Scientist: The site on this target is a helical surface where acidic side chains crowd around a few greasy and aromatic ones. The chemical problem is how a binder can deal with both at once. The target is a DUF3349 domain-containing protein from Limnothrix, and the binder is a nanobody.
Target sequence: MLLPPAIRDYVKAQFPIEQQETVLGILVNYPQDPAATAHTEQVLMAALTLAGGNLGQLKAYVEVAIEDEAELLGWAAAEGMHP
Starting nanobody: EVQLVESGGGLVQAGGSLRLSCAASGSISSIDVIGWYRQAPGKQRVVVASIYSDGRILYSNSVKGRFTISRDNAKNTVYLQMNSLKPEDTAVYYCWLRDEYGNRYWGQGTQVTVSS

This is the structural model for those sequences.
Amino acid sequence: MLLPPAIRDYVKAQFPIEQQETVLGILVNYPQDPAATAHTEQVLMAALTLAGGNLGQLKAYVEVAIEDEAELLGWAAAEGMHP
Amino acid sequence: EVQLVESGGGLVQAGGSLRLSCAASGSISSIDVIGWYRQAPGKQRVVVASIYSDGRILYSNSVKGRFTISRDNAKNTVYLQMNSLKPEDTAVYYCWLRDEYGNRYWGQGTQVTVSS
């Protein structure tokens, strides 16, 4: 899967360099719906933003999204991260 | 088929504490996630805290450090200890859960009012 530049740039800016390959691997392996690429990008960016540069938090939020993307977006809404 | 009953709400002054409880009963399959939402007047219901079956515990930033979610596995009960309460915490607090089949259940809600 190709990650959009916005996602790659966020990872480079916010995560320690020694963790960036691991972070990108998590995101590349995220389940994809080819018909909903823009929605998936919104979900992944929300998970990254919620994690705030913390790998453990990113893993936790990505698992939320895998289980139910609406729940992940609900967490983002609770933090004021509107569309 | 699952009933959720909240208790422990009430009126409290700013800086005070409350402990909410939620008892789950009925034909309960394995619980994937259990936790708390709240809805302030005129606002959307938003997530506050959740415990996932794999042990993940998540809090919204507005409550992190002040609220603690916990679970009594033997009793199918979840708790929310709310410390350092602020007027902005005023809301109806709802217990909810999602089971292993994706079914979602909500409690009736309990009012928490924090006065200045």

Colleague: On the target, the acids are E63, E67, D68, E71 and E79, and the greasier side chains include Y61, V64, W75 and A78. Keep in mind that nothing here was measured at the bench: the structures and the effects on binding are all computed predictions.

Scientist: Start with S50 in the binder's CDR2. Does S50->T strengthen or weaken the complex with the target?

Colleague: It is predicted to weaken it, so the starting design stays the best design so far. S50 only grazes the target's W75, and the variant's threonine has no reliably placed contact. Threonine is slightly bulkier, which may be unwelcome here, but so slight a contact doesn't really explain the result.

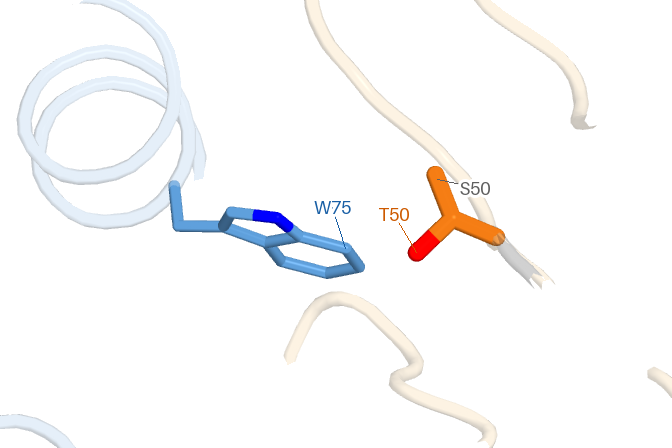
Close-up of S50->T laid onto the earlier design's pose, with the old side chain gray, the new one orange and target residue W75 blue. Here and below, any dashes link polar atoms that lie close in one sampled model; only those that persist from model to model count as bonds in the text.

Scientist: In CDR3, could R98->Y boost the binder's avidity for the target?

Colleague: No, it's predicted to reduce binding, and R98 stays. That arginine forms salt bridges with the target's E67 and E71. Tyrosine can offer an aromatic ring but no positive charge, and its position isn't predicted with confidence. Losing the charge between two acids is the likely reason.

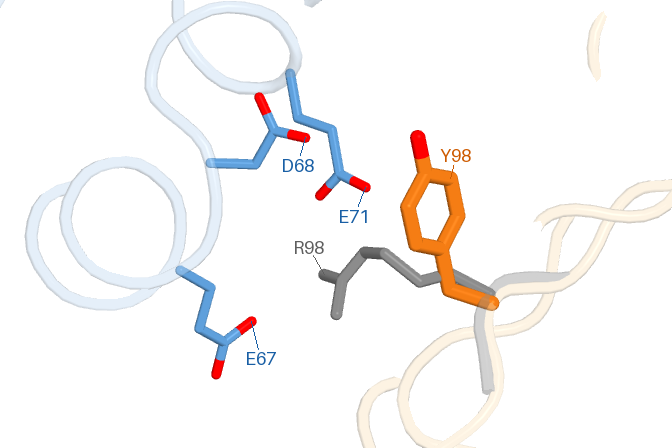
Close-up of R98->Y laid onto the earlier design's pose, with target residues E67, D68 and E71.

Scientist: My supervisor asked me to check R104->V, also in CDR3. Is that version a better binder than the best design so far?

Colleague: No, it's predicted to be a poorer one, so R104 is kept. R104 makes a salt bridge with the target's D68. Valine is smaller and uncharged, so it can't replace that attraction, and the model settles on no clear contact for it.

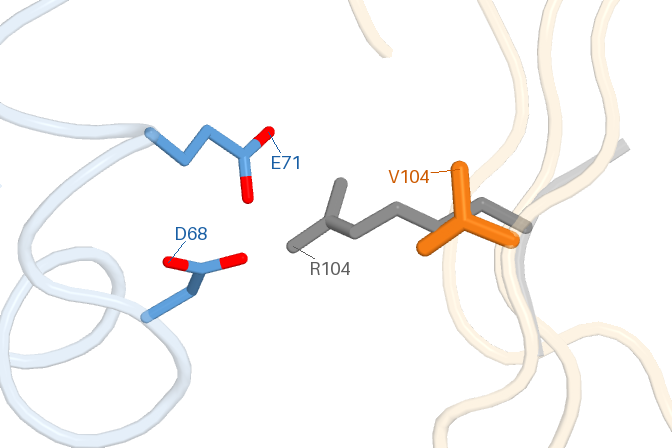
Close-up of R104->V, with target residues D68 and E71.

Scientist: Back in CDR2, does Y52->W strengthen or weaken the complex?

Colleague: It weakens it, according to the predictions, and Y52 stays. The tyrosine lies against the target's V64, while the tryptophan has no dependable placement. Tryptophan is aromatic too, so a ring alone doesn't seem to be enough; its larger size may be a poor fit.

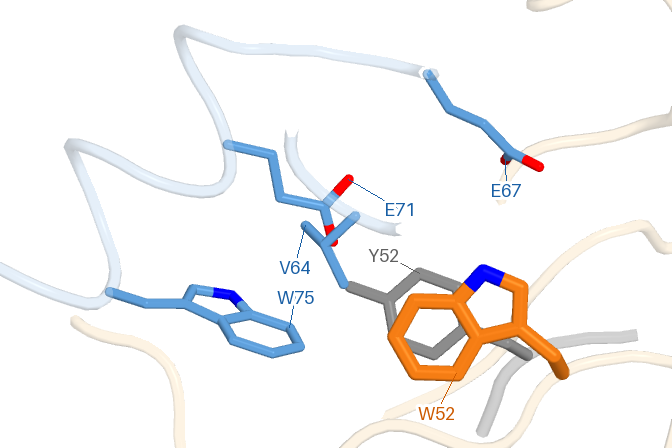
Close-up of Y52->W, with target residues V64, E67, E71 and W75.

Scientist: And going smaller at the same position, could Y52->T boost binding?

Colleague: No, binding is predicted to drop, and the best design so far is unchanged. Threonine keeps a hydroxyl but has no ring to cover V64, and its contacts can't be modelled with confidence. The missing bulk is a plausible cause.

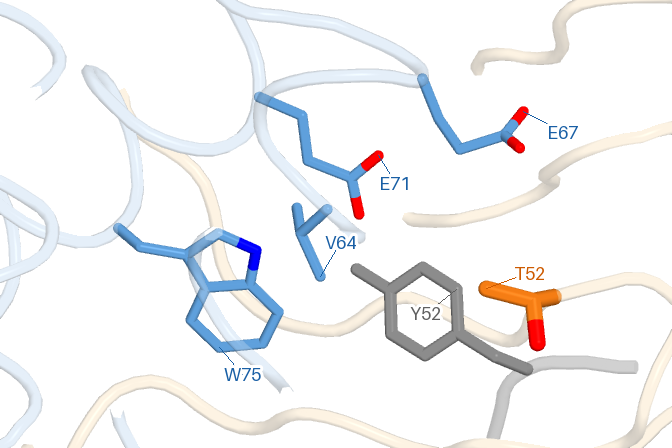
Close-up of Y52->T, with target residues V64, E67, E71 and W75.

Scientist: What about L58->Y, further along CDR2? Is it a better binder than the best design so far?

Colleague: No, a poorer one by prediction, so L58 remains. The leucine nestles against Y61 and W75 of the target. Tyrosine is bigger and brings a polar hydroxyl, which may suit that greasy spot less well, though its own position is uncertain.

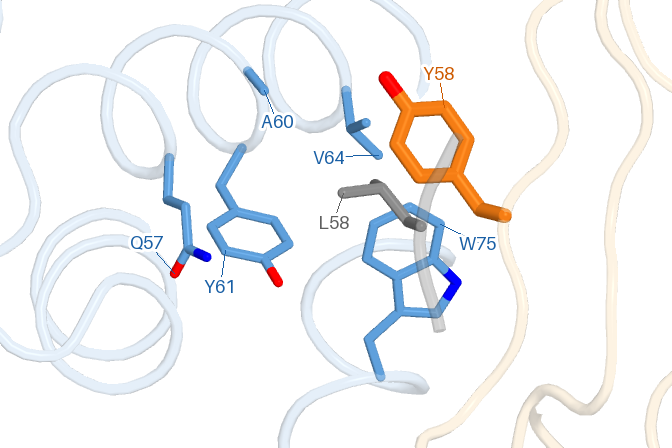
Close-up of L58->Y, with target residues Q57, A60, Y61, V64 and W75.

Scientist: Position 52 once more, this time with a purely greasy side chain. Does Y52->L strengthen or weaken the complex?

Colleague: The prediction is that it weakens it, and Y52 stays again. Leucine could in principle cover V64, yet no trustworthy contact emerges. Tryptophan has a ring, threonine a hydroxyl and leucine grease; only tyrosine joins a ring to a hydroxyl, which may be what counts.

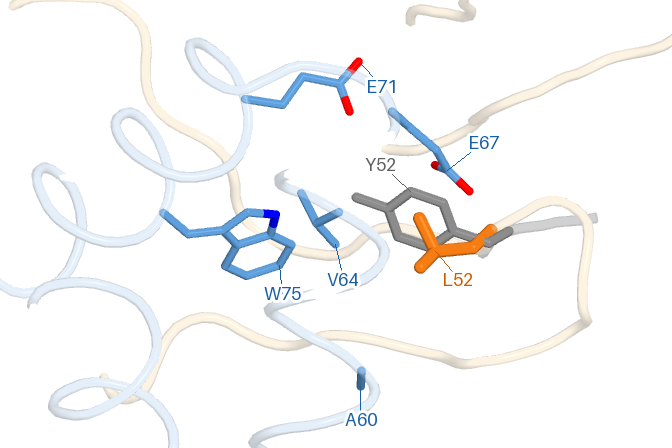
Close-up of Y52->L laid onto the earlier design's pose, with target residues A60, V64, E67, E71 and W75.

Scientist: Next to L58 sits Y59. Could trimming it, Y59->A, boost binding?

Colleague: No, binding is predicted to stay about level, so the substitution isn't carried forward. Y59 only brushes the target's Y61 and W75, and alanine still brushes W75. With so little contact at stake, a small change is unsurprising.

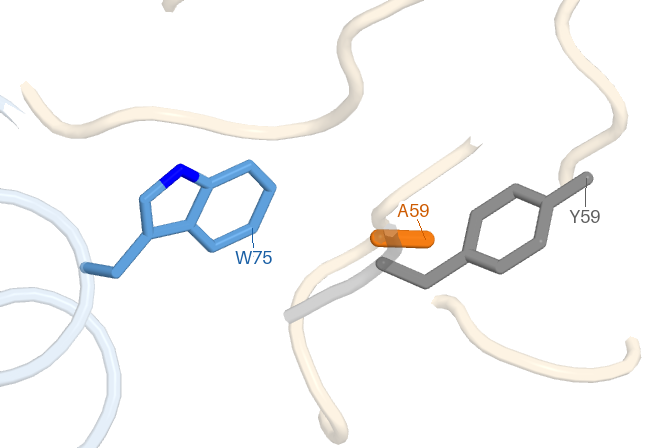
Close-up of Y59->A, with target residue W75.

Scientist: In CDR3, is the W96->R version a better binder than the best design so far?

Colleague: Yes, it's predicted to be the better binder, and it becomes the best design so far. W96 merely skims E71, whereas the arginine forms a salt bridge with it, swapping a neutral ring for a charge opposite to the acid's. Nearby, Y52 gains a hydrogen bond to W75 and R98 a salt bridge with D68, so the benefit may not come from R96's own contact alone.

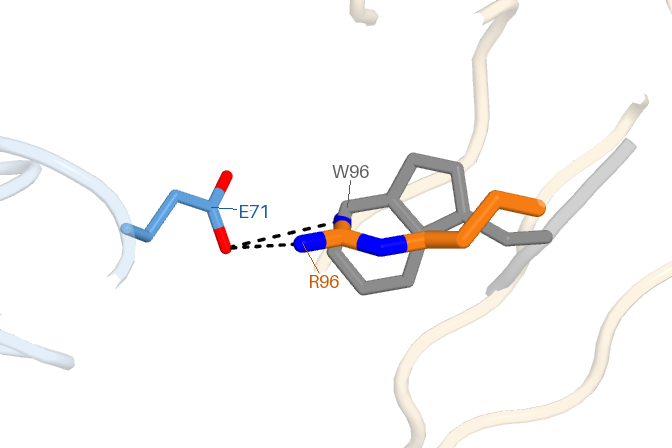
Close-up of W96->R, with target residue E71.

Scientist: With R96 in place, take V33 in CDR1. Does V33->P strengthen or weaken the complex?

Colleague: It's predicted to weaken it by a large margin, so V33 stays. The valine rests against E71; the proline hardly reaches it. Y52 also loses its contacts with V64 and E71, including a hydrogen bond to E71. Proline restricts the backbone, so it may have disturbed the loop beyond its own position.

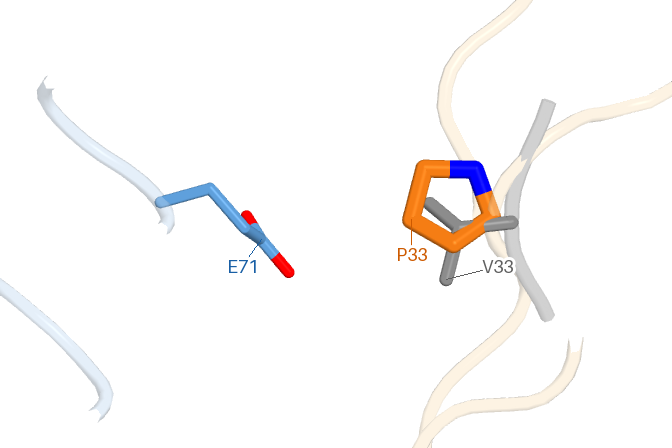
Close-up of V33->P, with target residue E71.

Scientist: Its neighbour D32 is acidic. Could D32->R boost binding?

Colleague: Yes, it's predicted to, and R32 is carried forward alongside R96. D32 sits close to the target's E67, acid facing acid. Arginine reverses the charge and forms a salt bridge there. R56 gives up its own salt bridge with E67, but the predicted balance is still favorable.

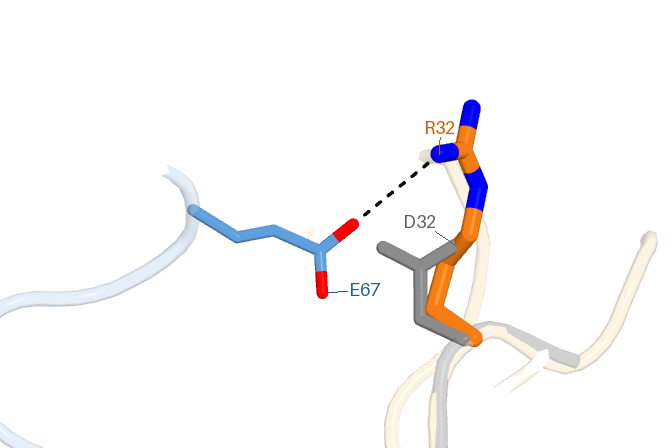
Close-up of D32->R, with target residue E67.

Scientist: Could another side chain do the same job? Is the R32->H version a better binder than the best design so far?

Colleague: No, it's a poorer binder by prediction, so R32 is retained. Histidine lies against E67 and hydrogen-bonds to it, and R56 recovers its salt bridge with that acid. Even so, the variant falls short, perhaps because histidine is shorter and usually carries much less positive charge than arginine.

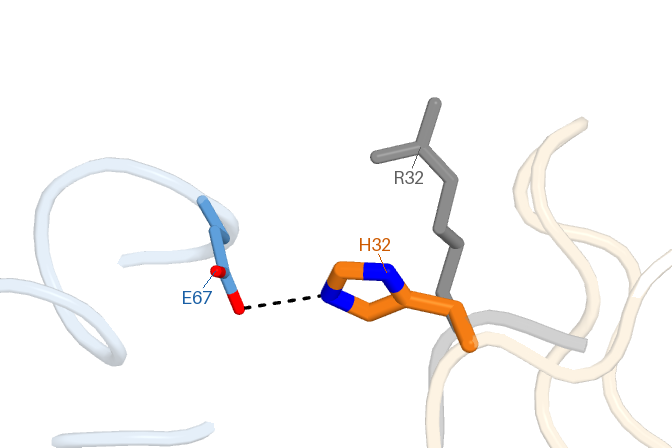
Close-up of R32->H, with target residue E67.

Scientist: Returning to CDR2, does Y59->N strengthen or weaken the complex?

Colleague: Weakens it, the predictions say, and Y59 stays. Asparagine still touches Y61 and W75 lightly and adds a faint contact with E79. Those contacts don't account for the drop.

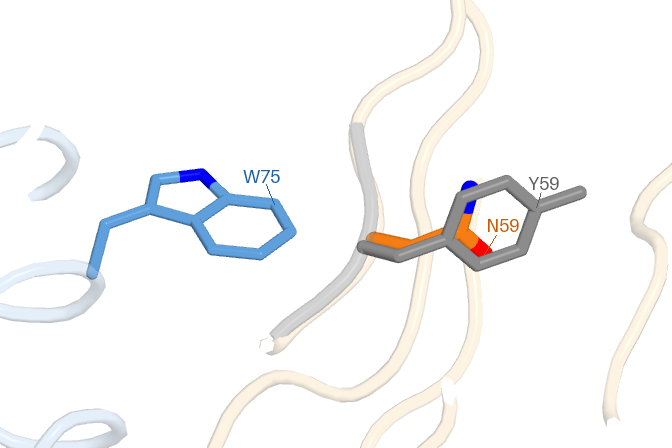
Close-up of Y59->N, with target residue W75.

Scientist: S53 is a small CDR2 residue. Could S53->Y boost binding?

Colleague: Yes, it's predicted to, and Y53 joins R32 and R96 in the best design so far. The serine has no lasting contact with the target; the tyrosine gets just within reach of E67. Its greater size may help it get there, but so light a touch explains little of the gain.

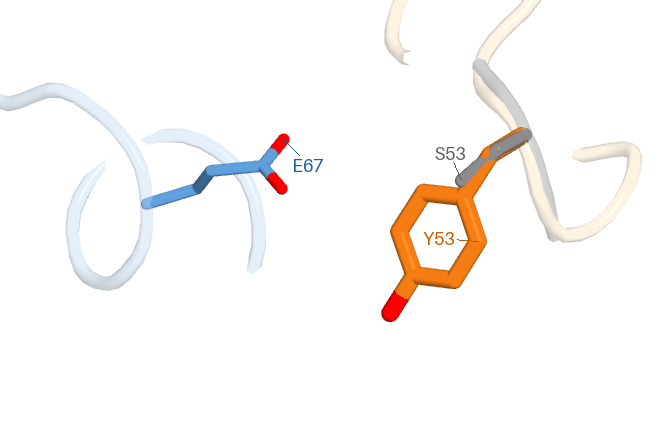
Close-up of S53->Y, with target residue E67.

Scientist: Given all those acids, is Y52->R a better binder than the best design so far?

Colleague: No, it's a far poorer one in the predictions, so Y52 stays. By now Y52 packs against V64 and E71 and hydrogen-bonds to E71 and W75. Arginine trades all that for a salt bridge with E67. R56 shifts too, gaining a salt bridge with E63 but losing its hydrogen bond to the backbone of A60. The new charge pairs apparently don't repay the lost contacts.

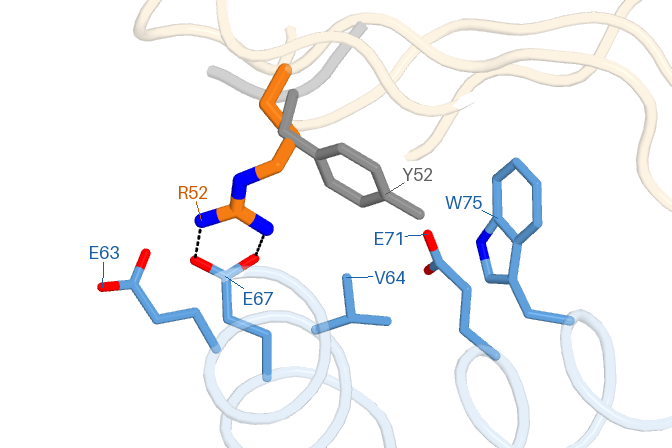
Close-up of Y52->R, with target residues E63, V64, E67, E71 and W75.

Scientist: And R98->A, does it strengthen or weaken the complex?

Colleague: It's predicted to weaken it, and R98 is kept. R98 now forms salt bridges with E67, D68 and E71, and alanine reaches none of them. R32 picks up a salt bridge with E71 and R56 one with E67, but these don't make up the difference. As with tyrosine here, the positive charge is gone.

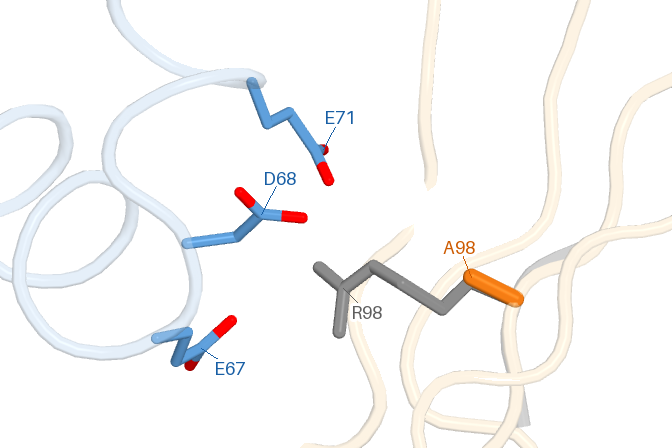
Close-up of R98->A, with target residues E67, D68 and E71.

Scientist: So which design comes out on top?

Colleague: The one carrying D32->R/S53->Y/W96->R. It's predicted to be far better than the start, though its modelled interface is only moderately certain.
Final nanobody: EVQLVESGGGLVQAGGSLRLSCAASGSISSIRVIGWYRQAPGKQRVVVASIYYDGRILYSNSVKGRFTISRDNAKNTVYLQMNSLKPEDTAVYYCRLRDEYGNRYWGQGTQVTVSS

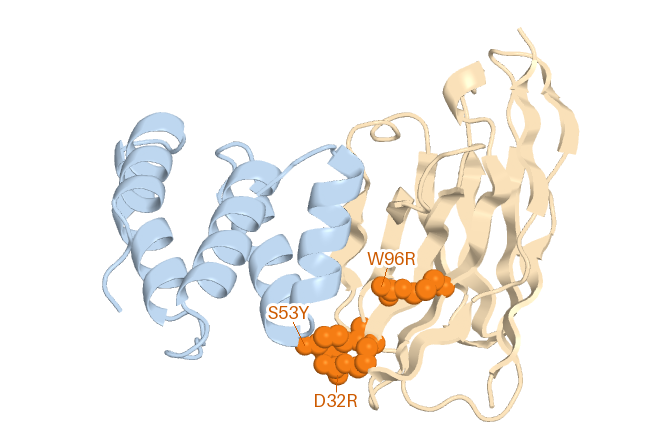
The whole final complex, with the target pale blue, the binder pale orange and the side chains that differ from the start shown as orange spheres.

Scientist: What does this target want from a binder, then?

Colleague: The predictions favor arginines facing the acids: R98 among E67, D68 and E71, R96 at E71, R104 at D68 and R32 at E67. Neutral replacements at 98 and 104 fare worse, and so does histidine at 32. Position 52 wants tyrosine, since tryptophan, threonine, leucine and arginine all lose ground, so positive charge isn't welcome everywhere. L58 suits the greasy patch of Y61 and W75 better than tyrosine does.

The predictions also advise against proline at 33, and against an acid at 32, where it faces E67. They favor keeping S50 and treating 59 cautiously: alanine is tolerated in the starting design, while asparagine is worse in a later one. Tyrosine at 53 helps for reasons the contacts leave unclear. V46 on A78, V47 on W75, N61 at E79 and R56 at A60 also hold the modelled interface, but none of them was varied, so their importance is only inferred.